# An antibody Fv against a charged surface of a Sporichthya ATP-binding protein

The site on this ATP-binding protein from Sporichthya consists mostly of strands, with acidic and basic side chains interspersed among aromatic and aliphatic ones. A binder covering it displaces water from charged groups and exposed backbone, and has to compensate for that loss.

Target sequence: MKPRRPAAPRSFVSPFDRPPEVAAEPEVYELGDRVSHDSYGIGTVYALENGAAVTVDFSSGDKRRFTLPCAKLCRL

Starting Fv: VH: QVQLVESGGGVVQPGRSLRLSCAASGFTISSYIMHWVRQAPGKGLEWVAVMWLNGDNKDYVDSVKGRFTISRDNSKNTLYLQMNRLRAEDTAVYYCARERQVPLGPRGIDGQYHIDVWGQGTTVTVSS VL: DIQMTQSPSSLSASVGDRVTITCRASQGVDNFLGWYQQKPGKAPKRLIYAASNLDSGVPSRFSGSGSGTEFTLTISSVQPEDFVTYYCLQNQITPYTFGGGTKVEIK

In silico complex, binder last:
């Protein structure tokens, strides 16, 4: 019998080698955290809503609410 | 039964202060996002202030920043709006409102936001 | 600040008509848009949250659509109790802002 199984994935798969996939837990934000948004740049966590949403104070002066998880938002 | 009741409105001269109260019953005020919304006579609705779940986190419409302060007293289950240096343009019916986050559902009601309960309003008139 | 432009400011309709109300945001607000109904002398009542989700106990003739900058409230067959004023609210960017309102009047 010829064993035919895919090779095991490498332990450090490059993001460029696989399609996007949500596998990680959402970020946990705290008041005053510095964050980066792909579209709005760098801001500071201004308000929290029990893990459901976060309001970020961006350097533009806009305070904007995001539903969590938010793939475009990360802690710095 | 969930209810919000505003009080403390009245007729005052420009430059004076008032404190509005919003007594909550049927729920714990510190578990919800709370708002003040006003409506000038014959006009539309205007959002005034929010207090997020952390009671230190607040924001205001620009026209009231530095003059109005939203606060709460958890032991009295009551929201407040301290209004200083009142102006004629602050004349309105003032509503307090509760914003409820929906429970997580199996299919993505996650992060839904809505004001679900309003008080009946209290009237503030600022005139000479 | 986000300007919410609501149109029309008023409209006339007969019972059974389809009514469409539009809100346009000066910046994208994703789906952070609610629709509220206000009867004279009363506090507002929520109809729609998150642009398109019908609130519990609201008749199915009400629907919401849109995302980003353009949003629509539709009443598929207007009833006698629907001849009141409607507001949109964006709640993504403080200061949160209401549209100017639409008064729906009986023809």
């Amino acid at each position: 019998m010829k064993p035919r199984r895919p090779a095991a994935p490498r332990s450090f798969v490059s993001p460029f080698d696989r399609p996007p996939e949500v596998a990680a837990e959402p970020e946990v934000y705290e008041l005053g955290d510095r964050v980066s948004h792909d579209s709005y740049g760098i801001g500071t966590v201004y308000a929290l809503e029990n893990g459901a949403a976060v309001t970020v104070d961006f350097s533009s002066g806009d305070k904007r609410r995001f539903t969590l998880p938010c793939a475009k938002l990360c802690r710095l | 039964q969930v209810q919000l009741v505003e009080s403390g409105g009245g007729v005052v001269q420009p430059g004076r202060s008032l404190r509005l109260s919003c007594a909550a019953s049927g729920f714990t005020i510190s578990s919800y996002i709370m708002h003040w919304v006003r409506q000038a006579p014959g006009k539309g609705l205007e959002w005034v202030a929010v207090m997020w779940l952390n009671g230190d986190n607040k924001d205001y419409v620009d026209s009231v920043k530095g003059r109005f302060t939203i606060s709460r007293d958890n032991s009295k289950n009551t929201l407040y709006l301290q209004m200083n240096r009142l102006r004629a343009e602050d004349t309105a019916v003032y509503y307090c409102a509760r914003e409820r986050q929906v429970p997580l559902g199996p299919r993505g009601i996650d992060g839904q936001y809505h004001i679900d309960v309003w008080g009946q309003g209290t009237t503030v008139t600022v005139s000479s | 600040d986000i300007q919410m432009t609501q149109s029309p400011s008023s409209l006339s309709a007969s019972v059974g008509d389809r009514v469409t109300i539009t809100c346009r945001a000066s910046q994208g607000v994703d789906n952070f848009l609610g629709w509220y109904q206000q009867k004279p002398g009363k506090a507002p009542k929520r109809l729609i949250y998150a642009a398109s989700n019908l609130d519990s106990g609201v008749p199915s003739r009400f629907s919401g659509s849109g995302s980003g900058t353009e949003f629509t409230l539709t009443i598929s067959s207007v009833q006698p109790e629907d001849f009141v004023t409607y507001y949109c609210l964006q709640n993504q960017i403080t200061p949160y802002t209401f549209g100017g309102g639409t008064k729906v009047e009986i023809k």

Every structure and effect described here is predicted, and none rests on a binding measurement. Binder residues carry H: or L: for the heavy or light chain, while target residues have no prefix. Numbering is sequential along each chain and follows no antibody scheme. Each mutant is compared with the parent, the best design up to that point.

## CDR-H2 and the CDR3 loops

The H:N57F, H:E99K, L:I93F mutant shows a large loss in predicted affinity. In the parent, H:N57 lies against Y46 and hydrogen-bonds to its backbone, H:E99 forms a salt bridge with R65, and L:I93 rests on D62 and R64. The mutant cannot be placed reliably on the target. Charge reversal beside R65 is a plausible cause, though either phenylalanine could contribute.

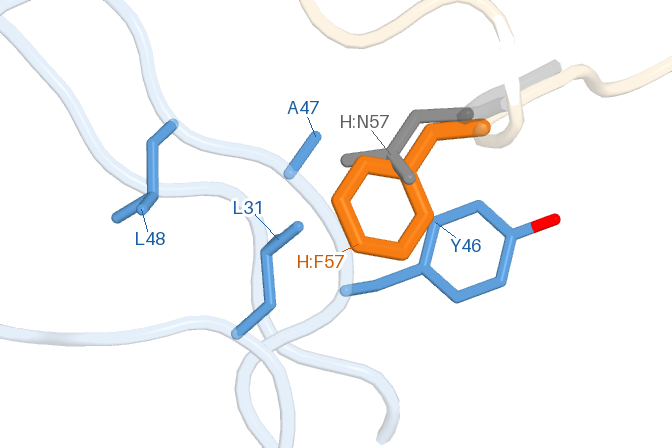
H:N57F overlaid on the parent's pose near L31, Y46, A47 and L48, with the old side chain gray, the new one orange and target residues blue. Throughout, dashed lines are the polar contacts of just the one model drawn; the text goes by what most predictions agree on, which may be fewer bonds.

The H:I109P, H:D110G mutant is predicted to bind more avidly than the parent, and replaces it. H:I109 has no persistent contact and H:D110 only grazes T67; neither replacement holds the target steadily. Proline and glycine may change the shape of CDR-H3, but the contacts do not explain the gain.

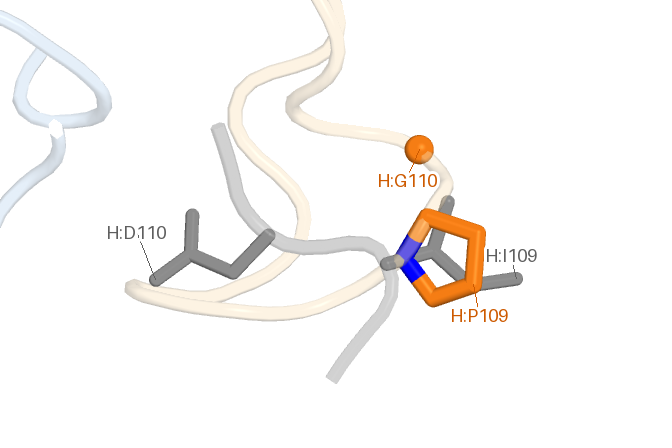
H:I109P and H:D110G, with the old binder overlaid on the new pose.

H:N54D with H:D56G yields a binder predicted to be tighter, and both mutations are carried forward. H:D54 lies against target L31 just as the asparagine does, H:56 has no lasting contact in either form, and H:Y113 loses a contact with R65. Any benefit seems indirect, perhaps through the CDR-H2 turn, and cannot be assigned to either mutation.

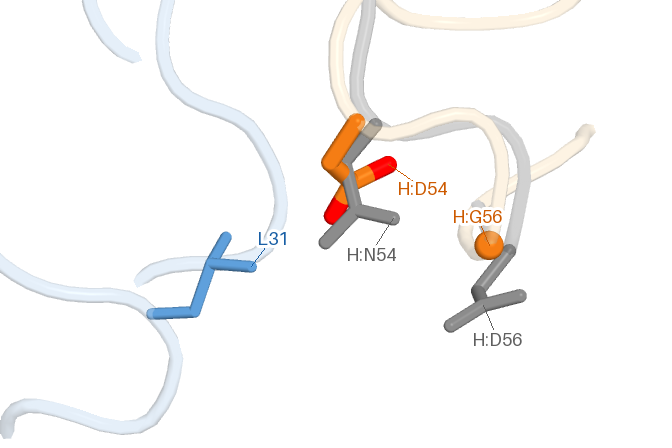
H:N54D and H:D56G, shown with target L31.

## CDR-H3 and the surface around A52

In the H:G111I mutant, predicted recognition of the target is essentially unchanged, so the parent stays. Glycine skims A52 and T67, whereas isoleucine settles against A52. Elsewhere H:W52 gains contact with E49, but L:Q27 loses its hydrogen bond to R64 and L:F32 leaves F66. These gains and losses may cancel.

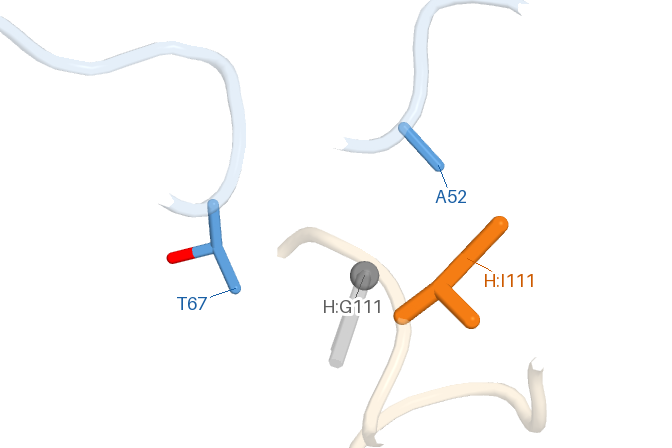
H:G111I beside target A52 and T67.

The H:Y113F, L:G28I mutant shows about the same computed affinity and is not kept. Removing the tyrosine hydroxyl costs a hydrogen bond to the E49 backbone, and the ring goes from touching E49 and A52 to touching A52, A53, R65 and T67, possibly an even trade. L:I28 preserves the bond to R64, which comes from the binder's backbone.

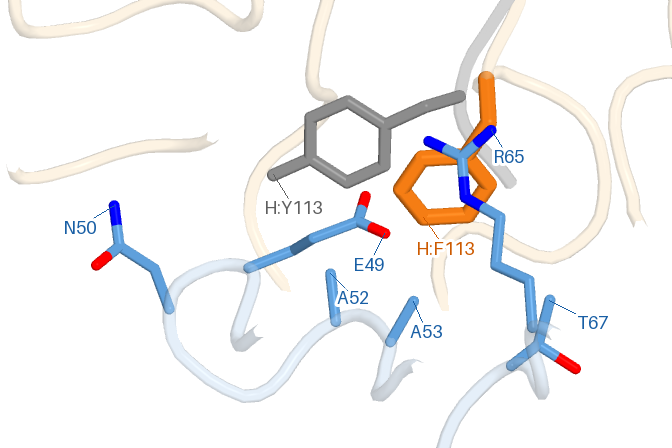
H:Y113F among target E49, N50, A52, A53, R65 and T67.

The H:Y113V mutant is expected to bind more avidly and becomes the parent. Valine gives up the tyrosine's hydrogen bond and its contacts with E49 and A52, and merely brushes R65. Meanwhile H:Q101 comes to rest against E49. Since the phenylalanine mutant brings no gain, the inference is that removing the bulky ring lets the surrounding loop fit better.

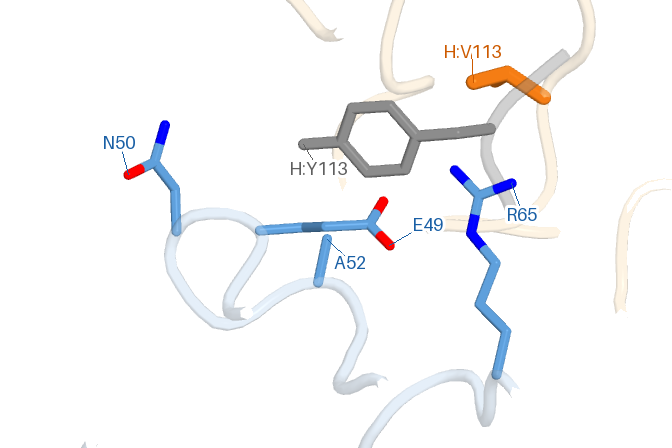
H:Y113V near target E49, N50, A52 and R65.

## CDR-L3, CDR-H2 and the basic strand

H:N57M with L:T94Y yields a binder predicted to be much looser, and both are dropped. Methionine still touches Y46 but lacks the asparagine's hydrogen bond to its backbone. L:Y94 keeps the main-chain bond to K63 and adds packing against T55 and K63. H:W52, H:Q101 and H:V102 gain contacts around E49 and N50, while H:L53, H:D54 and L:F32 lose theirs with E49, L31 and F66, respectively. The missing bond or the added bulk could be responsible.

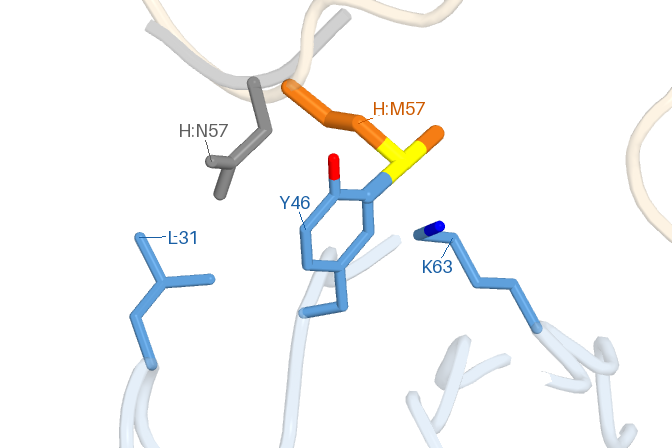
H:N57M with target L31, Y46 and K63.

In the L:N91Y, L:Q92Y mutant, modelled recognition is far poorer, and the parent stands. The L:N91 backbone normally bonds to R65. L:Q92 lies along R64 and R65, hydrogen-bonds to R64, and engages the R65 backbone through both its main chain and its side chain. No dependable bound structure emerges with the tyrosines, which may be too large for this close approach.

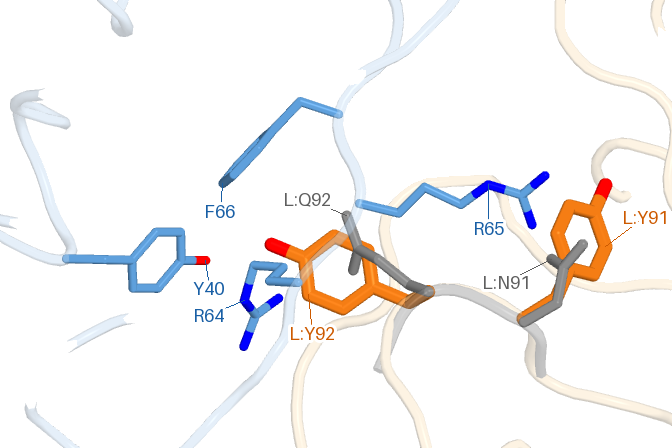
L:N91Y and L:Q92Y overlaid on the parent's pose, with target Y40, R64, R65 and F66.

The H:D54W, L:Q27L, L:N91W mutant shows a large loss in computed affinity and is discarded. H:54 exchanges contact with target L31 for L48, and leucine at L:27 cannot keep the hydrogen bond to R64. L:W91 retains the backbone bond to R65 and leans on that residue. H:W52 reaches E49, but H:E99 also comes close to this like charge. The added packing apparently fails to cover the polar costs, though no single cause is isolated.

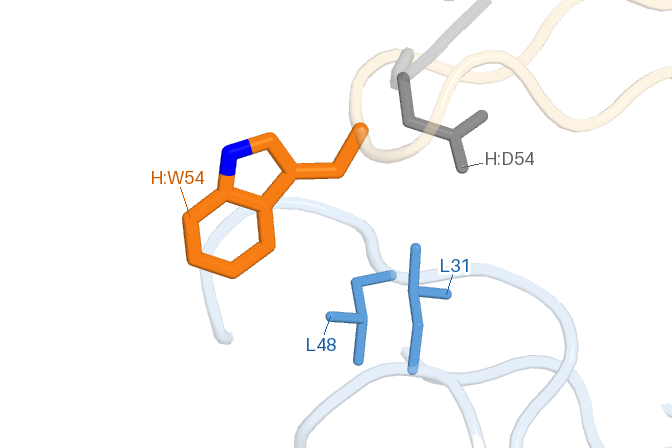
H:D54W with target L31 and L48.

The L:Q92D, L:I93D mutant is predicted to bind far less avidly than the parent, which is retained. The mutations remove the glutamine that bonds to R64 and R65 and the isoleucine that rests on R64, and the mutant's placement is uncertain. Although this stretch of the target is basic, negative charge does not appear to substitute for fit. Aspartate is short, lacks the amide donor, and could be repelled by nearby D62.

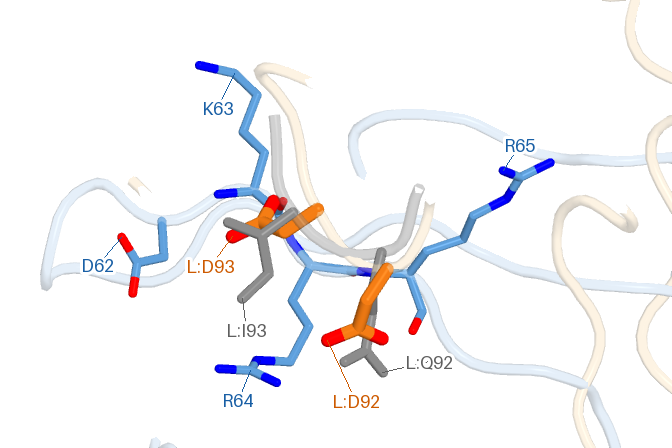
L:Q92D and L:I93D overlaid on the parent's pose, with target D62, K63, R64 and R65.

H:D59T with L:G28D yields a binder predicted to be looser, so neither is kept. H:D59 forms a salt bridge with K63, whereas threonine only grazes Y46. L:D28 maintains the backbone bond to R64 without adding a salt bridge, and H:Q101 gains contact with A52. Losing the partner for K63 is the likelier explanation.

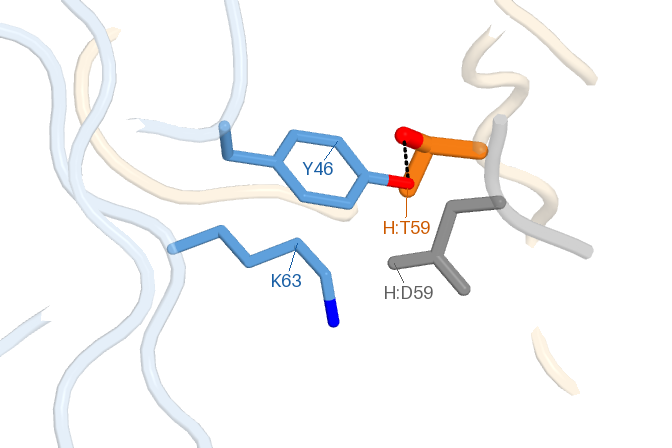
H:D59T beside target Y46 and K63.

With L:Q92Y alone, predicted recognition is far poorer, and the parent is unchanged. The glutamine side chain that bonds to R64 and the R65 backbone is gone, and no trustworthy binding geometry is found. This mutation is thus sufficient for a large loss without L:N91Y. Together with the aspartate mutant, it suggests that L:92 needs glutamine's reach and amide chemistry.

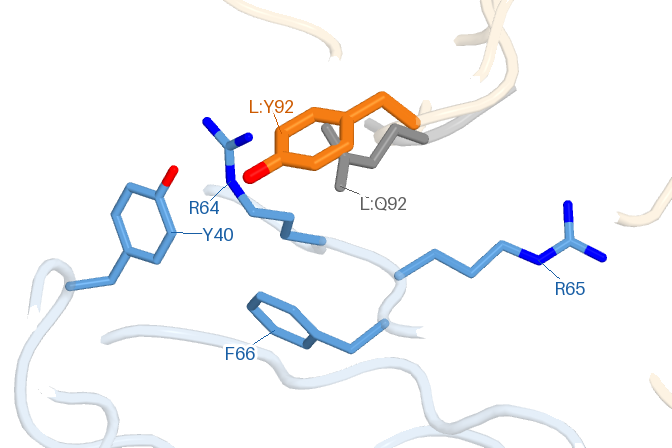
L:Q92Y overlaid on the parent's pose near target Y40, R64, R65 and F66.

## The CDR3 loops around R65

The H:G110D, H:V113I mutant shows no appreciable change in predicted affinity and is not adopted. H:110 loses its faint contact with T67, isoleucine meets R65 more fully than valine does, and H:D59 gains a hydrogen bond to Y46. Unless the mutations offset each other, either branched side chain suits H:113, and glycine at H:110 is dispensable.

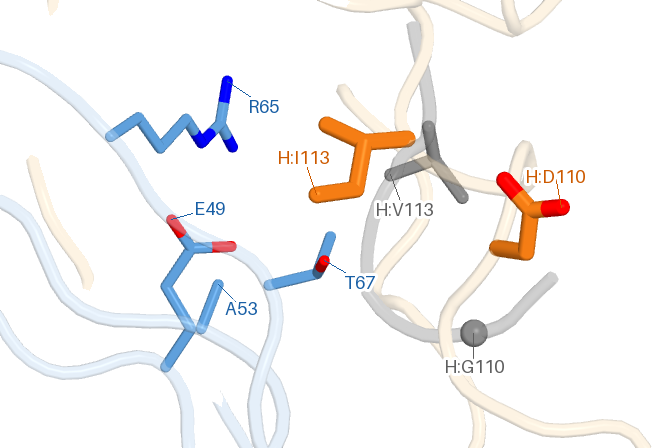
H:G110D and H:V113I with target E49, A53, R65 and T67.

The H:D54N, H:G111I, L:N91D mutant is expected to bind more avidly, and all three mutations pass into the parent. L:D91 keeps the backbone bond to R65 and adds a salt bridge to it. H:N54 leaves target L31 and skims N50, while H:I111 retains only T67 from the glycine's faint contacts. H:W52 gains packing with Y46 and E49, although H:E99 moves near the like-charged E49. The salt bridge is an attractive explanation, particularly as H:G111I alone is neutral in an earlier parent, but it is not tested separately.

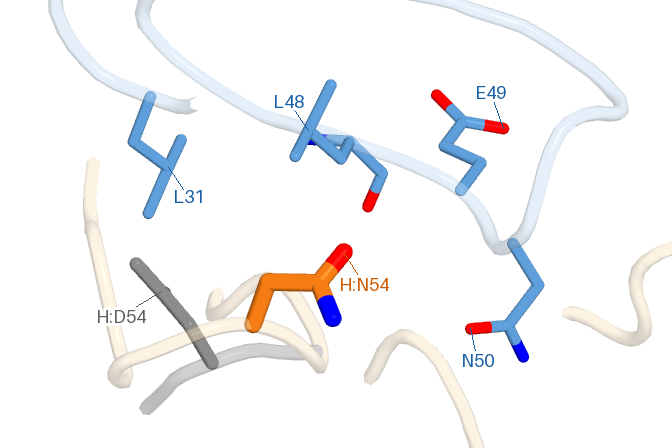
H:D54N with target L31, L48, E49 and N50.

Combining H:D59S, H:Q112D and L:I93R yields a binder predicted to be much looser, and it is set aside. In the parent, H:D59 pairs with K63, H:Q112 brushes R65 and T67, and L:I93 lies against D62 and R64. The mutant has no reliable pose from which to read contacts. Removing the K63 salt bridge and placing arginine beside R64 are both plausible penalties.

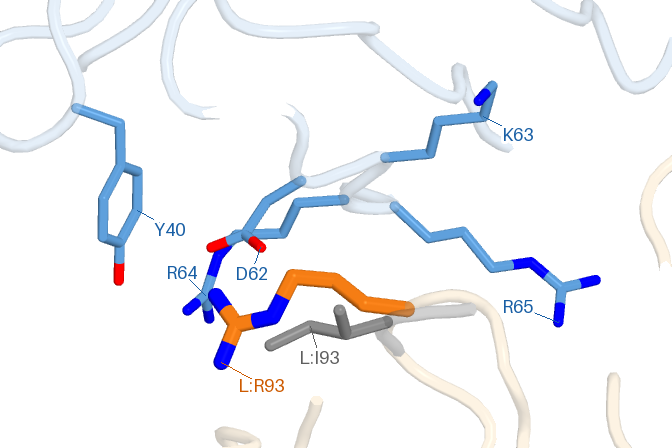
L:I93R overlaid on the parent's pose, with target Y40, D62, K63, R64 and R65.

## CDR-H2 beside Y46 and N50

In the H:K58Y, L:Y96S mutant, modelled recognition is intact but no better, so the parent remains. H:58 bonds to Y46 through its backbone with either side chain, and serine at L:96 gives up only a marginal contact with R65. H:W52 trades E49 and T55 for R65, while H:N54 gains contact with target L31 and a bond to the L48 backbone. These rearrangements seem to balance.

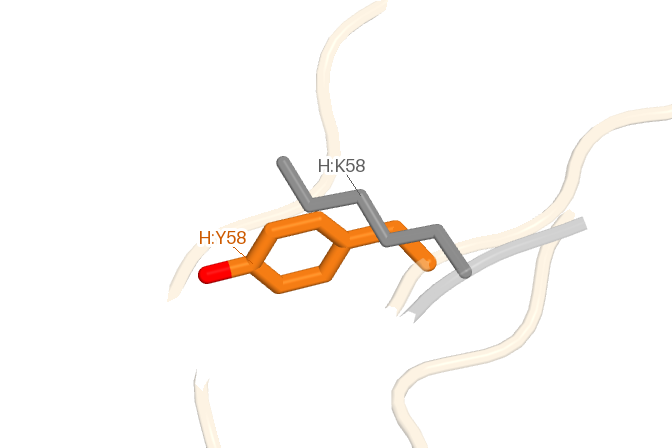
Close-up of H:K58Y.

The H:N54F, H:K58I mutant has about the same computed affinity as the parent and is not carried forward. Phenylalanine, like asparagine, scarcely reaches N50, and H:I58 preserves the backbone bond to Y46. Neither new side chain adds an interaction, which probably explains the unchanged result.

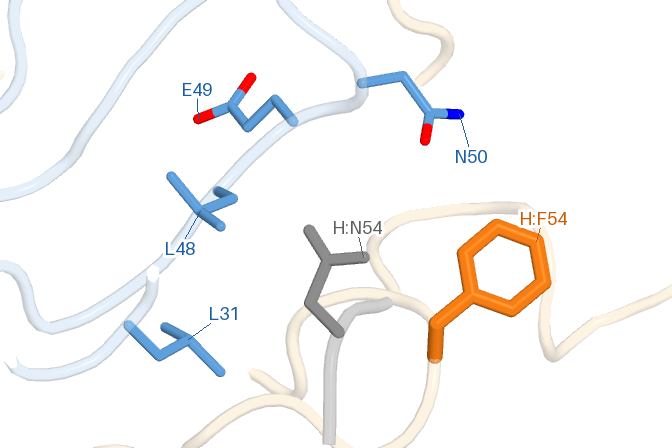
H:N54F near target L31, L48, E49 and N50.

## The whole interface

The best design overall carries H:D56G, H:I109P, H:D110G, H:G111I, H:Y113V and L:N91D, with H:54 back at its original asparagine. It is predicted to bind far better than the starting Fv, and its interface is modelled with confidence.

Final Fv: VH: QVQLVESGGGVVQPGRSLRLSCAASGFTISSYIMHWVRQAPGKGLEWVAVMWLNGGNKDYVDSVKGRFTISRDNSKNTLYLQMNRLRAEDTAVYYCARERQVPLGPRGPGIQVHIDVWGQGTTVTVSS VL: DIQMTQSPSSLSASVGDRVTITCRASQGVDNFLGWYQQKPGKAPKRLIYAASNLDSGVPSRFSGSGSGTEFTLTISSVQPEDFVTYYCLQDQITPYTFGGGTKVEIK

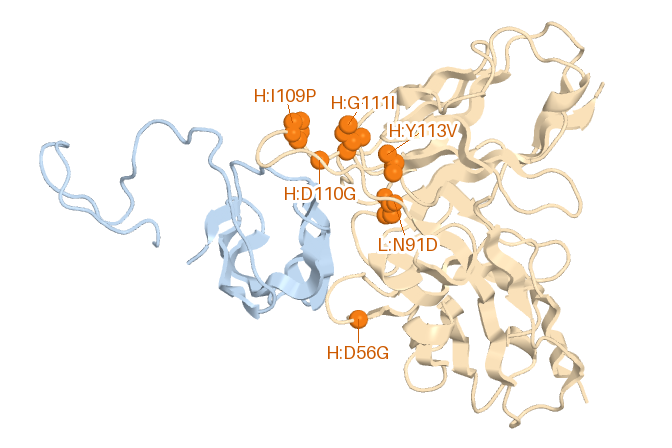
The final complex, with the target pale blue, the binder pale orange and side chains that differ from the start as orange spheres.

The predictions favor a binder that follows the K63 to R65 strand closely. Glutamine at L:92 is the clearest requirement, supported by backbone hydrogen bonds from L:28, L:91 and L:94. Evidence from combined mutations favors acids at H:59 for K63 and at H:99 and L:91 for R65, along with isoleucine at L:93 and glutamine at L:27 beside R64.

Across Y46 to N50, the favored design keeps the amide of H:N57 on the Y46 backbone, with nonpolar packing from H:I33, H:W52 and H:L53. A compact aliphatic residue is preferred to a ring at H:113. The side chains at H:54, H:58 and H:111 appear to allow some latitude.

The predictions argue against tyrosine at L:92 and, less directly, against aromatic replacements at L:91, L:93 and L:94, charge at L:93, and removal of the acids that pair with K63 and R65. Extra packing alone is a poor guide to predicted affinity here, especially when it comes at the expense of an existing hydrogen bond or salt bridge.